The starting design is an antibody Fv against a heavy-metal-associated domain-containing protein from Actinomycetes.

Target: MTVVVQVAGMTCGHCVSTIEHALSSVAGVKGASVDLATGTVTVDGDADLSAITTSIVDAGYAVQGSDHASQTPHLPLADPPGGCCCG

Starting design: VH: QVQLLESGGKLVKPGGSLRLSCAASGFTFDRHSLIWIRQAPGKGLEWISYITDLLNIKIYADSLMGRFTISRDNAKNSLYLQMNSLRTEDTAVYYCARESPPSPGDDYYDTIIDHWGQGTLVTVSS VL: DIVMTQSPLSLPVTPGEPASISCRSSQSLVDSDGNNYLEWYLQKPGQSPQLLIYLASNRESGVPDRFSGSGSGTDFTLKISRVEAEDAGVYYCMQGLMLPRTFGGGTKVEIK

Computed backbone of the complex, before any changes:
């Protein structure tokens, strides 16, 4: 399960370690990645979005948006066994 | 006493691959973020890659263009750099380095490069 | 990327005399915590770099007190009050404010 969070204010030279410290304290976090250019934090594991968001805000960074990549279920749109489409 | 010892540097042809290792001792390895820094012959220092201590977050200099992968094995006290699609401009001494841990009471306060290895020479030439 | 500019490029010094090395950054190195994220390193001939000064003005453990760092914002200075023979080498400044970390081009201190 993966949570993607848009984070503002990642401008200091220790942002990565600060966010890592915050996330490592959240139950269910198994891993993370940070893309400084886009302000994107990707969190792997079973942690609640609200717990992830709170930890980042408590570390001093604004959260501007979030998404559950694993929570975008598609009907089998791309499975064309005779007319599966869209969706 | 803190030691970082790089190995694996050698002559390789352009387009080749090479894996560097850094053996660490004298400190609690899994409590430090780790860094690769390189120095082309007669040139200055270039920070190239970083891996964090808790969640293994990996950051790369844009100049690497996705060709290098940093990793660590805490059970072996070792840091690695996998280098692919090598170019002549990758010729350099490669240093392993560590960051100091955050200060107590300032959990997001700074990490400082406080110890460097001896370096290992990678030469990329036909 | 933050550009770090050092001067002079080469600095011949008579033993016992002072030396001063300048480092300028393309943007302020002050973070919201009030610290200047600027380090100084010495690379002696044939050796790897070693940390001298962190956060602009703090000496690393074991560094002699003849080394001092100063400056704020975009302009920083490393001073050696009385240069000794073992101080020969290339001095680098580095900014720790942003990733990637970036280094100055180096100042070669030579003992005459």
């Amino acid at each position: 399960m993966t949570v993607v969070v848009q984070v503002a204010g990642m401008t200091c030279g220790h942002c990565v370690s600060t966010i890592e410290h915050a996330l490592s304290s959240v139950a269910g976090v198994k891993g993370a990645s940070v893309d400084l250019a886009t302000g994107t934090v990707t969190v792997d594991g079973d942690a609640d979005l609200s717990a992830i968001t709170t930890s980042i805000v408590d570390a001093g960074y604004a959260v501007q948006g979030s998404d559950h990549a694993s929570q975008t279920p598609h009907l089998p749109l791309a499975d064309p066994p005779g007319g599966c489409c869209c969706g | 006493q803190v030691q970082l010892l790089e190995s694996g540097g050698k002559l390789v042809k352009p387009g080749g691959s090479l894996r560097l290792s850094c053996a660490a001792s004298g400190f609690t390895f899994d409590r430090h973020s780790l860094i690769w820094i390189r120095q082309a012959p007669g040139k200055g220092l270039e920070w190239i890659s970083y891996i964090t201590d808790l969640l293994n977050i990996k950051i790369y200099a844009d100049s690497l263009m996705g060709r290098f992968t940093i990793s660590r094995d805490n059970a072996k006290n070792s840091l690695y750099l996998q280098m692919n699609s090598l170019r002549t401009e990758d010729t350099a001494v490669y240093y392993c380095a560590r960051e100091s841990p955050p200060s107590p009471g300032d959990d997001y306060y700074d990490t400082i490069i406080d110890h460097w290895g001896q370096g290992t020479l990678v030469t990329v030439s036909s | 990327d933050i550009v770090m500019t050092q001067s002079p490029l080469s600095l011949p010094v008579t033993p016992g005399e002072p030396a001063s090395i300048s480092c300028r950054s393309s943007q302020s190195l002050v973070d919201s915590d009030g610290n200047n994220y600027l380090e100084w390193y010495l690379q002696k001939p044939g050796q790897s770099p070693q940390l001298l000064i962190y956060l602009a003005s703090n000496r690393e453990s074991g560094v002699p007190d003849r080394f001092s760092g100063s400056g704020s914002g975009t302009d920083f200075t490393l001073k050696i009050s009385r240069v000794e023979a073992e101080d020969a080498g290339v001095y680098y400044c580095m900014q720790g404010l942003m990733l990637p970390r970036t280094f100055g081009g180096g100042t070669k201190v030579e003992i005459k």

All structures and effects on binding come from a model's predictions, not from measurement. Numbering is sequential along each chain. Binder residues are marked HC (heavy chain) or LC (light chain), and unmarked residues belong to the target.

The Fv sits along a target helix, with CDR-H2 gathered around Glu20. HC Thr52 and the backbones of HC Leu54 and HC Leu55 hydrogen-bond to this glutamate, while HC Ile57 and HC Ile59 cover Val16. Near the start of the helix, LC Asp31 and LC Tyr37 hydrogen-bond to His14, and LC Leu97 makes a backbone bond with Gly13.

The first mutant has isoleucine in place of HC Leu54, which touches Glu20, His21 and Ser24. Predicted affinity is essentially unchanged, and the starting design remains the current lead. Isoleucine loses His21 but keeps the backbone bond to Glu20, which may matter more.

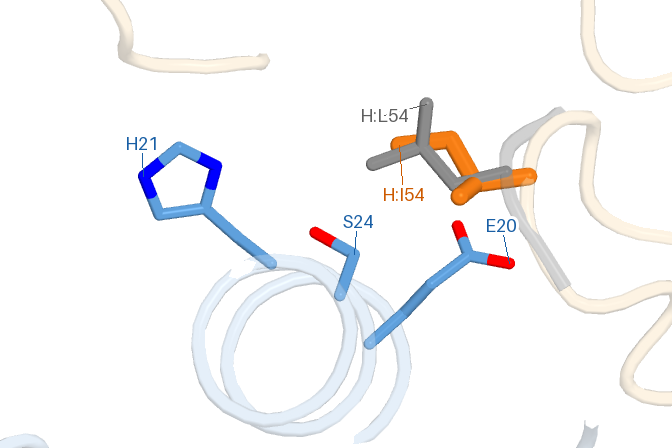
Isoleucine (orange) in place of HC Leu54 (gray), with target residues Glu20, His21 and Ser24 in blue. Here and below, any dashes link polar atoms that lie close in one sampled model; the description keeps to bonds found in a majority of the models.

Isoleucine in place of HC Leu54 is next paired with phenylalanine in place of LC Leu99, which rests on Val16 and Leu36. The pair is predicted to be harmless, without benefit, and is not kept. The ring holds both contacts and adds Gly13, so this nonpolar patch seems to accept either side chain.

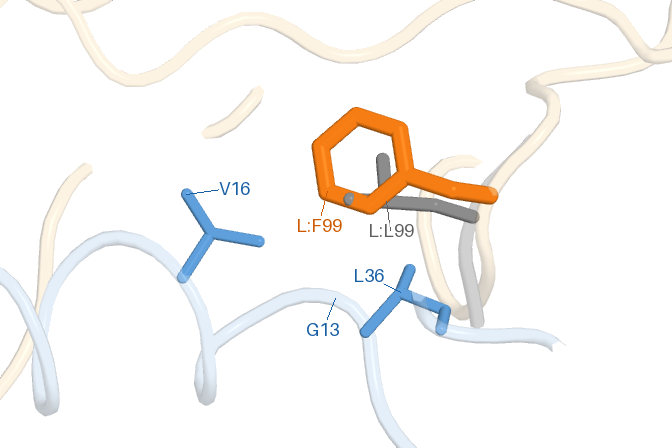
Phenylalanine in place of LC Leu99, with Gly13, Val16 and Leu36.

Glutamate goes in place of LC Met98, which lies against Thr11. Computed binding stays level, and the lead stands. Glutamate only grazes Thr11, suggesting that this contact contributes little in the starting pose.

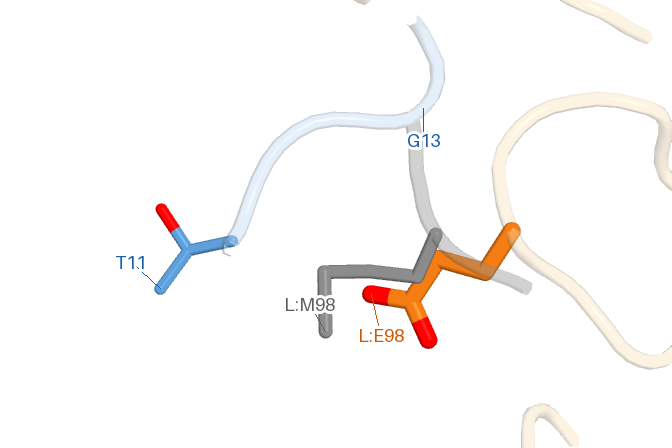
Glutamate in place of LC Met98, with Thr11 and Gly13.

The next mutant has isoleucine in place of both HC Leu54 and HC Leu55, and tyrosine in place of LC Asp33. Both leucines touch Glu20, the second also reaching Leu23 and Val29, while the aspartate has no steady partner. Predicted affinity increases, and this becomes the current lead. The pose shifts: HC Ile55 meets Glu20, Leu23 and Ser24, and HC Lys58 forms backbone hydrogen bonds with Ala32 and Val34, although LC Asp31 loses its bond to His14. LC Tyr33 merely brushes the target's tail. Pairing with the target strand plausibly helps, but this mutant alone cannot credit any one replacement.

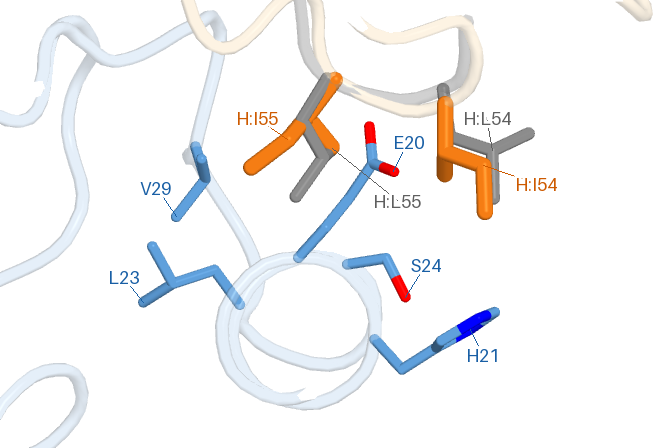
Isoleucines in place of HC Leu54 and HC Leu55, with Glu20, His21, Leu23, Ser24 and Val29, the old binder overlaid on the new pose.

Tyrosine is tried in place of LC Ser32, which skims Cys84 and Cys85. The replacement is computed to be neutral and is dropped. The larger ring still makes only glancing contact with the tail, probably too little to matter.

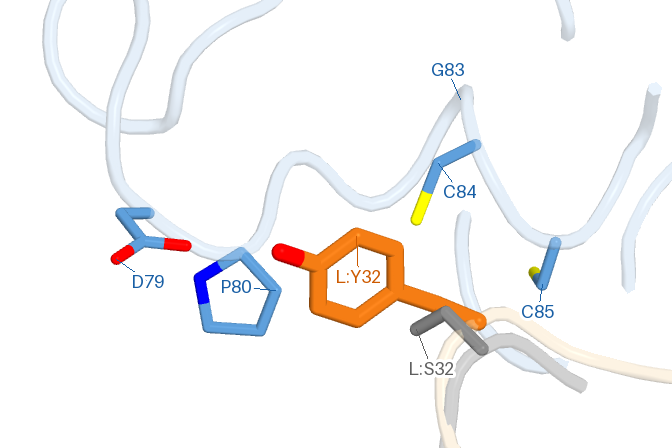
Tyrosine in place of LC Ser32, with Asp79, Cys84 and Cys85.

Lysine goes in place of HC Asp53, whose negative charge sits close to that of Glu20. Computed binding goes up, and the lysine is carried forward. It hardly touches Glu20, so relief of repulsion is a likelier reason than a salt bridge. Elsewhere, HC Tyr108 gains contact with Thr18 and LC Leu97 with Cys86.

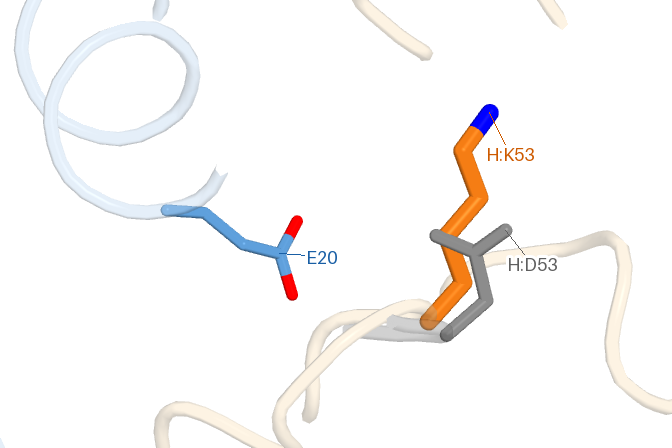
Lysine in place of HC Asp53, with Glu20.

Another mutant has methionine in place of HC Tyr109, glycine in place of LC Val30 and valine in place of LC Leu99. The tyrosine covers His14 and Ser17, LC Val30 grazes Cys85, and the leucine contacts Gly13, Val16 and Leu36. Predicted affinity decreases sharply. Methionine loses Ser17, the shorter LC Val99 loses Gly13 and Val16, and CDR-L3 lets go of Cys86. Thinner packing at several points could explain the drop.

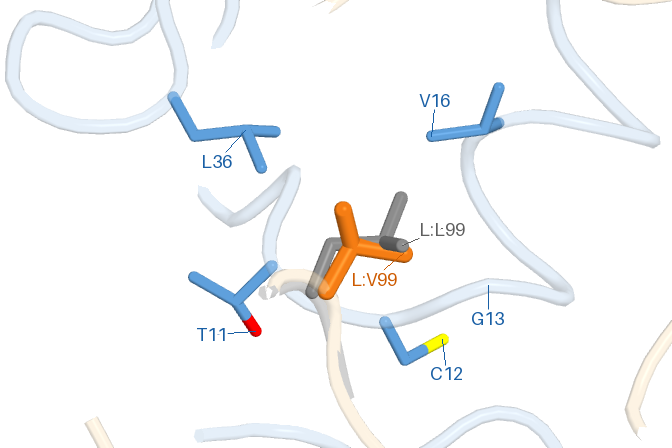
Valine in place of LC Leu99, with Thr11, Gly13, Val16 and Leu36.

Leucine returns in place of HC Ile55, which touches Glu20, Leu23 and Ser24. This is computed to be unfavorable, so isoleucine stays. Leucine adds contact with Val29 and its own backbone bond to Ala32, but HC Lys58 loses both strand bonds and LC Leu97 its bond to Gly13. Side-chain shape here may influence how the loop sits.

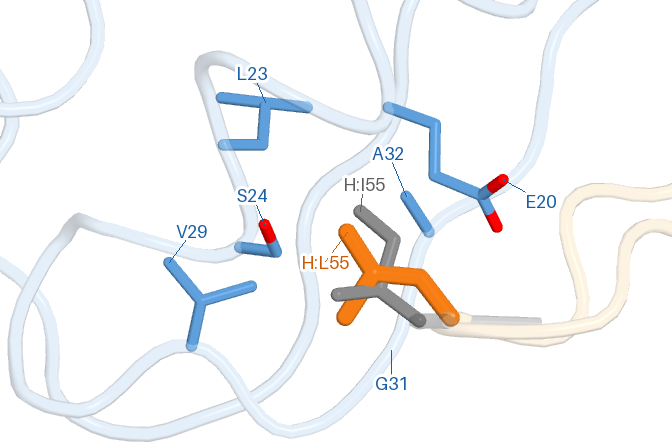
Leucine in place of HC Ile55, with Glu20, Leu23, Ser24, Val29 and Ala32.

Leucine in place of HC Ile54 is combined with isoleucine in place of HC Asn56 and threonine in place of LC Ser32. HC Ile54 lies on Glu20 and His21, the asparagine brushes Glu20 and Ala32, and the serine brushes Cys85. Computed binding goes far down. HC Ile56 gains a backbone bond to Ala32, but HC Leu54 misses His21 and HC Ile55 no longer presses against Glu20. A branched residue at HC 56 may strain the loop, though its effect is not isolated.

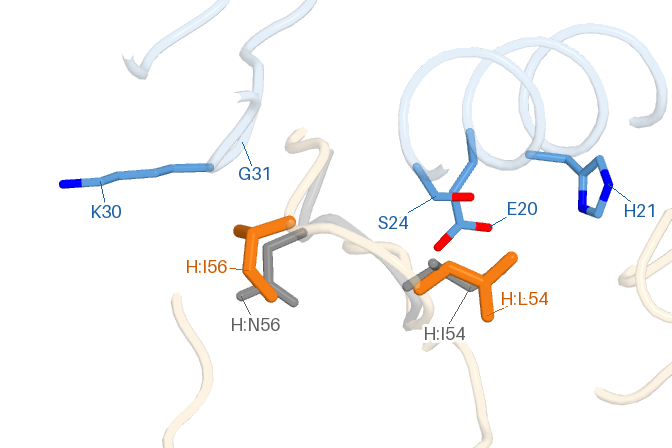
Leucine in place of HC Ile54 and isoleucine in place of HC Asn56, with Glu20, His21, Ser24 and Gly31.

Glycine then goes in place of the lightly engaged HC Asn56, with phenylalanine in place of LC Leu99, which covers Gly13, Val16 and Leu36. The pair is predicted to be helpful, and both enter the current lead. Phenylalanine keeps the leucine's partners and glycine only skims the target, so the contacts do not explain the gain. Glycine may ease the CDR-H2 turn, or the ring may fit better in the shifted pose.

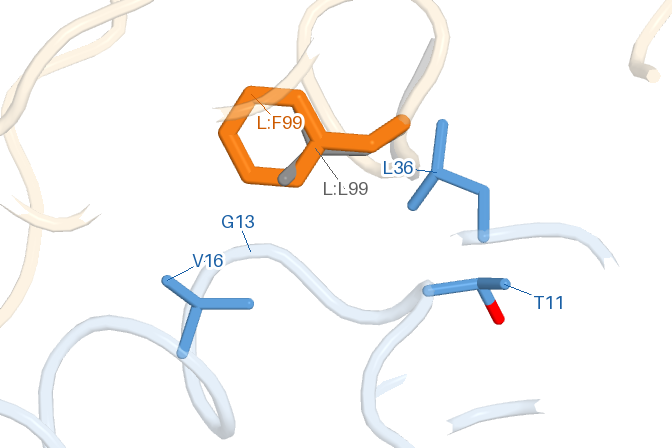
Phenylalanine in place of LC Leu99, with Thr11, Gly13, Val16 and Leu36.

Asparagine is tested in place of HC Ile54, a neighbor of Glu20 and His21. Predicted affinity decreases. The amide adds a hydrogen bond to Glu20, but the His21 contact disappears, as does the bond from LC Tyr37 to His14. The new bond may not repay the cost of stripping water from a polar group.

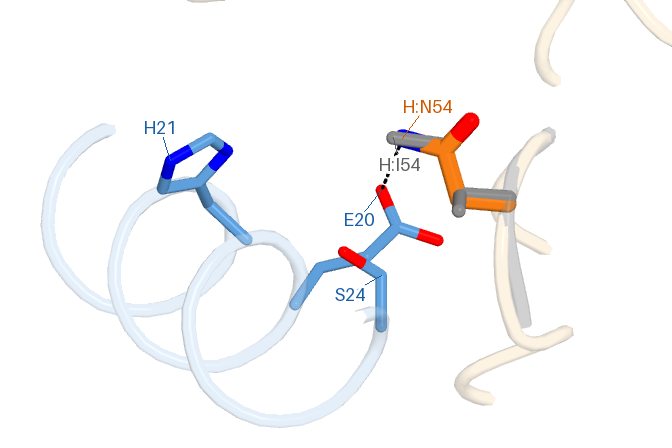
Asparagine in place of HC Ile54, with Glu20, His21 and Ser24.

The following mutant has leucine in place of HC Ile55, which now spans Glu20, Leu23, Ser24 and Val29, and proline in place of HC Tyr108, whose backbone bonds to Ser17. Together they are predicted to be very harmful. Proline touches His21 but lacks the Ser17 bond, and HC Lys58 loses its bond to Ala32. Either replacement could be responsible.

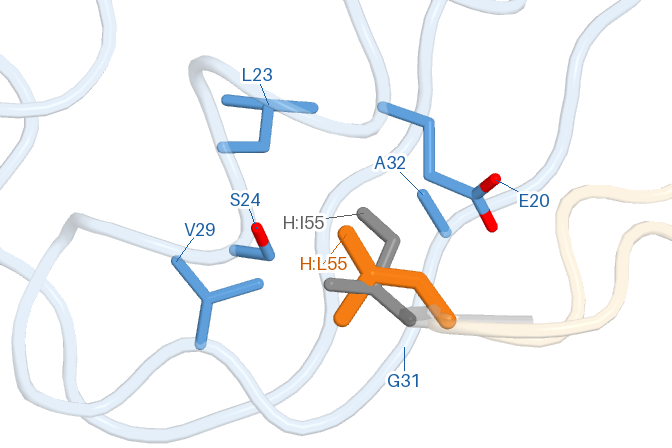
Leucine in place of HC Ile55, with Glu20, Leu23, Ser24, Val29 and Gly31.

Leucine in place of HC Ile55 is also tried alone, starting from the same contacts. Computed binding goes down steeply, so proline is not needed for a large loss. Leucine keeps the same partners and the strand bonds survive, leaving the result unexplained by contacts. Isoleucine's branch next to the backbone may hold the loop in a better conformation.

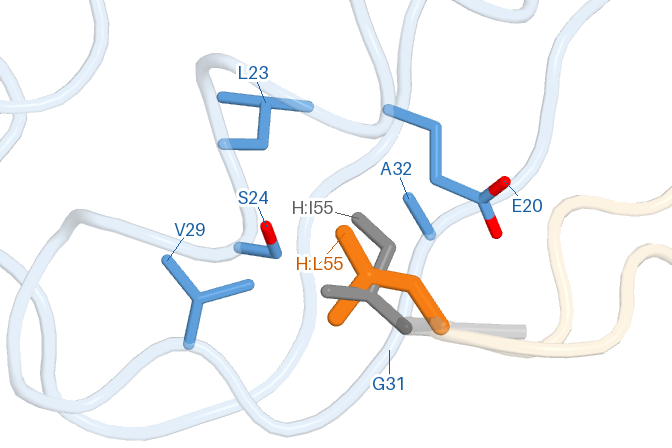
Leucine in place of HC Ile55, with Glu20, Leu23, Ser24 and Val29.

Glutamine in place of HC Ile54 comes with histidine in place of HC Lys58 and isoleucine in place of LC Met98. HC Ile54 touches Glu20 and His21, the lysine lies along the strand over Ser33, and the methionine reaches Thr11, Cys12 and Cys86. The set is computed to be strongly unfavorable. Strand pairing persists and glutamine bonds to Ser24, but the contacts of HC 54 with His21 and of LC 98 with both cysteines vanish. Lost packing may outweigh the added polar bonds.

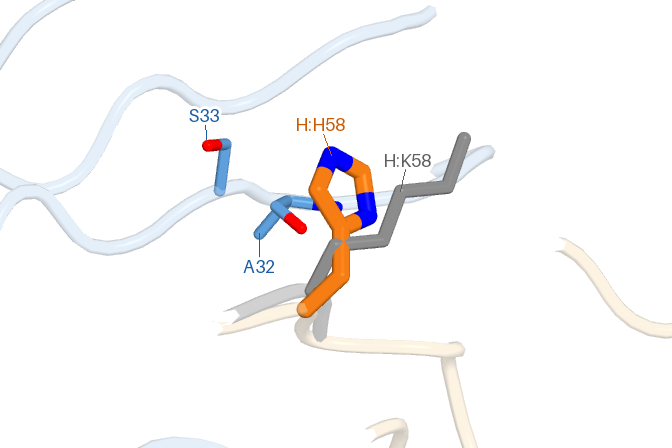
Histidine in place of HC Lys58, with Ala32 and Ser33.

Isoleucine goes in place of HC Gly56, which skims Glu20, Gly31 and Ala32, and tyrosine in place of LC Ser32, now without a steady partner. A large decrease in predicted affinity follows. Isoleucine again makes a backbone bond to Ala32 and tyrosine settles on Cys84 and Cys85, while HC Lys58 leaves Ser33. Since this tyrosine is neutral in an earlier lead, the isoleucine is the likelier cause.

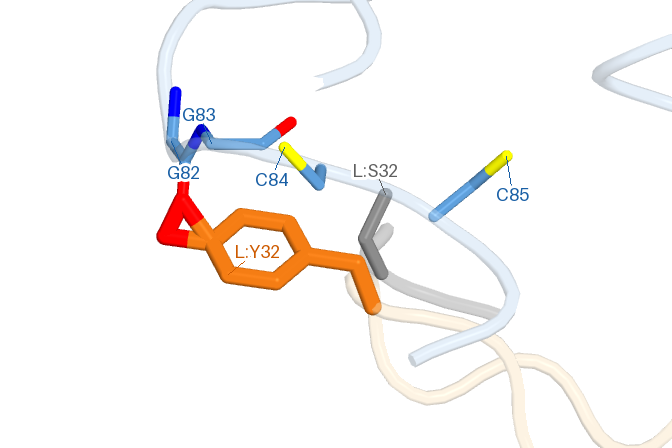
Tyrosine in place of LC Ser32, with Gly82, Gly83, Cys84 and Cys85.

One mutant has arginine in place of both HC Ile57 and HC Tyr108, plus histidine in place of LC Leu97. The isoleucine covers Val16 and Glu20, the tyrosine bonds to Ser17, and the leucine bonds to Gly13 and touches Cys86. Computed binding goes far down, and the Fv can no longer be placed reliably. No new contacts can be read, though burying a charge against Val16 would be expected to cost.

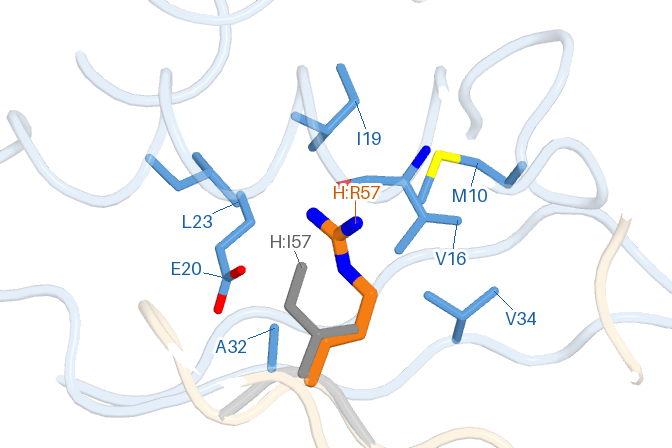
Arginine in place of HC Ile57, overlaid on the earlier design's pose, with Val16, Ile19, Glu20, Leu23 and Val34.

Glutamate in place of HC Ile55 is joined by glycine in place of LC Asp31 and arginine in place of LC Tyr37. The isoleucine lies against Glu20 and the Leu23 patch, and both LC residues hydrogen-bond to His14 in the current lead. This combination is predicted to be severely harmful. Its pose is too uncertain to interpret, but an acid beside Glu20 and the removal of His14's partners are both plausible causes.

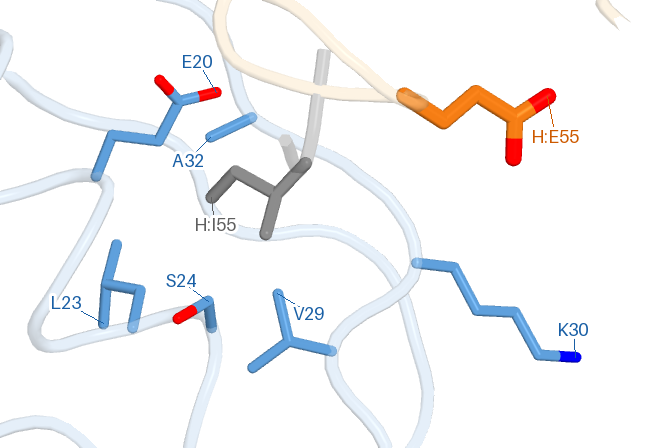
Glutamate in place of HC Ile55, overlaid on the earlier design's pose, with Glu20, Leu23, Ser24 and Val29.

Serine goes in place of LC Asp31, phenylalanine in place of LC Leu97 and leucine in place of LC Phe99. The aspartate bonds to His14, LC Leu97 to Gly13, and LC Phe99 to Thr11 while covering Gly13, Val16 and Leu36. Predicted affinity decreases greatly. Those hydrogen bonds all disappear, along with that of LC Tyr37 to His14, and LC Leu99 misses Leu36. LC Ser31 and LC Phe97 now touch Gly87, suggesting that tail contacts are a poor exchange for a hold on the start of the helix.

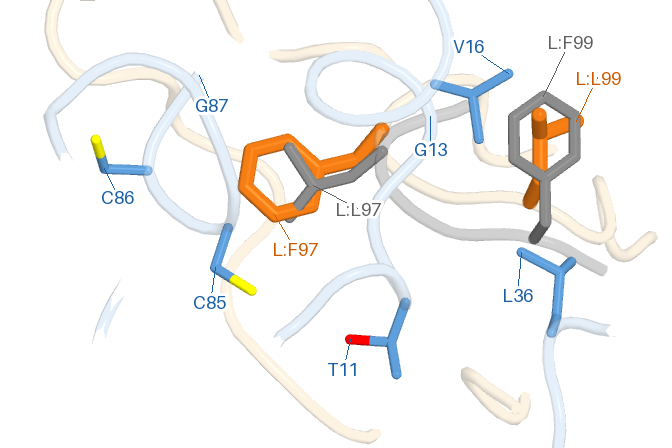
Leucine in place of LC Phe99 and phenylalanine in place of LC Leu97, with Thr11, Gly13, Val16, Leu36, Cys86 and Gly87.

The best design overall carries HC Lys53, HC Ile54, HC Ile55, HC Gly56, LC Tyr33 and LC Phe99. Its computed binding is far better than that of the starting design, and its interface is predicted with confidence.

Final design: VH: QVQLLESGGKLVKPGGSLRLSCAASGFTFDRHSLIWIRQAPGKGLEWISYITKIIGIKIYADSLMGRFTISRDNAKNSLYLQMNSLRTEDTAVYYCARESPPSPGDDYYDTIIDHWGQGTLVTVSS VL: DIVMTQSPLSLPVTPGEPASISCRSSQSLVDSYGNNYLEWYLQKPGQSPQLLIYLASNRESGVPDRFSGSGSGTDFTLKISRVEAEDAGVYYCMQGLMFPRTFGGGTKVEIK

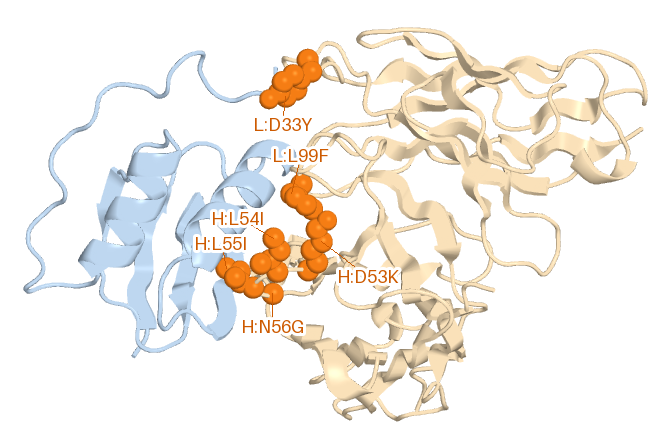
The final complex, with the target pale blue, the binder pale orange and side chains that differ from the start as orange spheres.

The predictions favor a binder that holds the target helix at both Glu20 and His14 and pairs with the neighboring strand. In CDR-H2, that means hydrogen bonds to Glu20 from HC Thr52 and the loop backbone, an aliphatic side chain at HC 54, and lysine over aspartate at HC 53. The clearest preference is isoleucine over leucine at HC 55, against Leu23 and Val29. Nonpolar HC Ile57 and HC Ile59 cover Val16, while the backbone of HC 58 bonds to Ala32 and Val34. Glycine appears to suit HC 56, although that evidence comes from combined replacements.

At the start of the helix, the favored design keeps LC Asp31 and LC Tyr37 as polar partners for His14, the ring of HC Tyr109 against it, and the backbone of HC Tyr108 bonded to Ser17. Sizable nonpolar residues at LC 97 to 99 cover the Thr11 loop, Val16, Leu36 and Cys86, with backbone bonds to Thr11 and Gly13. The predictions argue against acids near Glu20 and polar amides at HC 54 and, less directly, against isoleucine at HC 56, charge at HC 57, and trading the bonds around His14 for contact with the tail.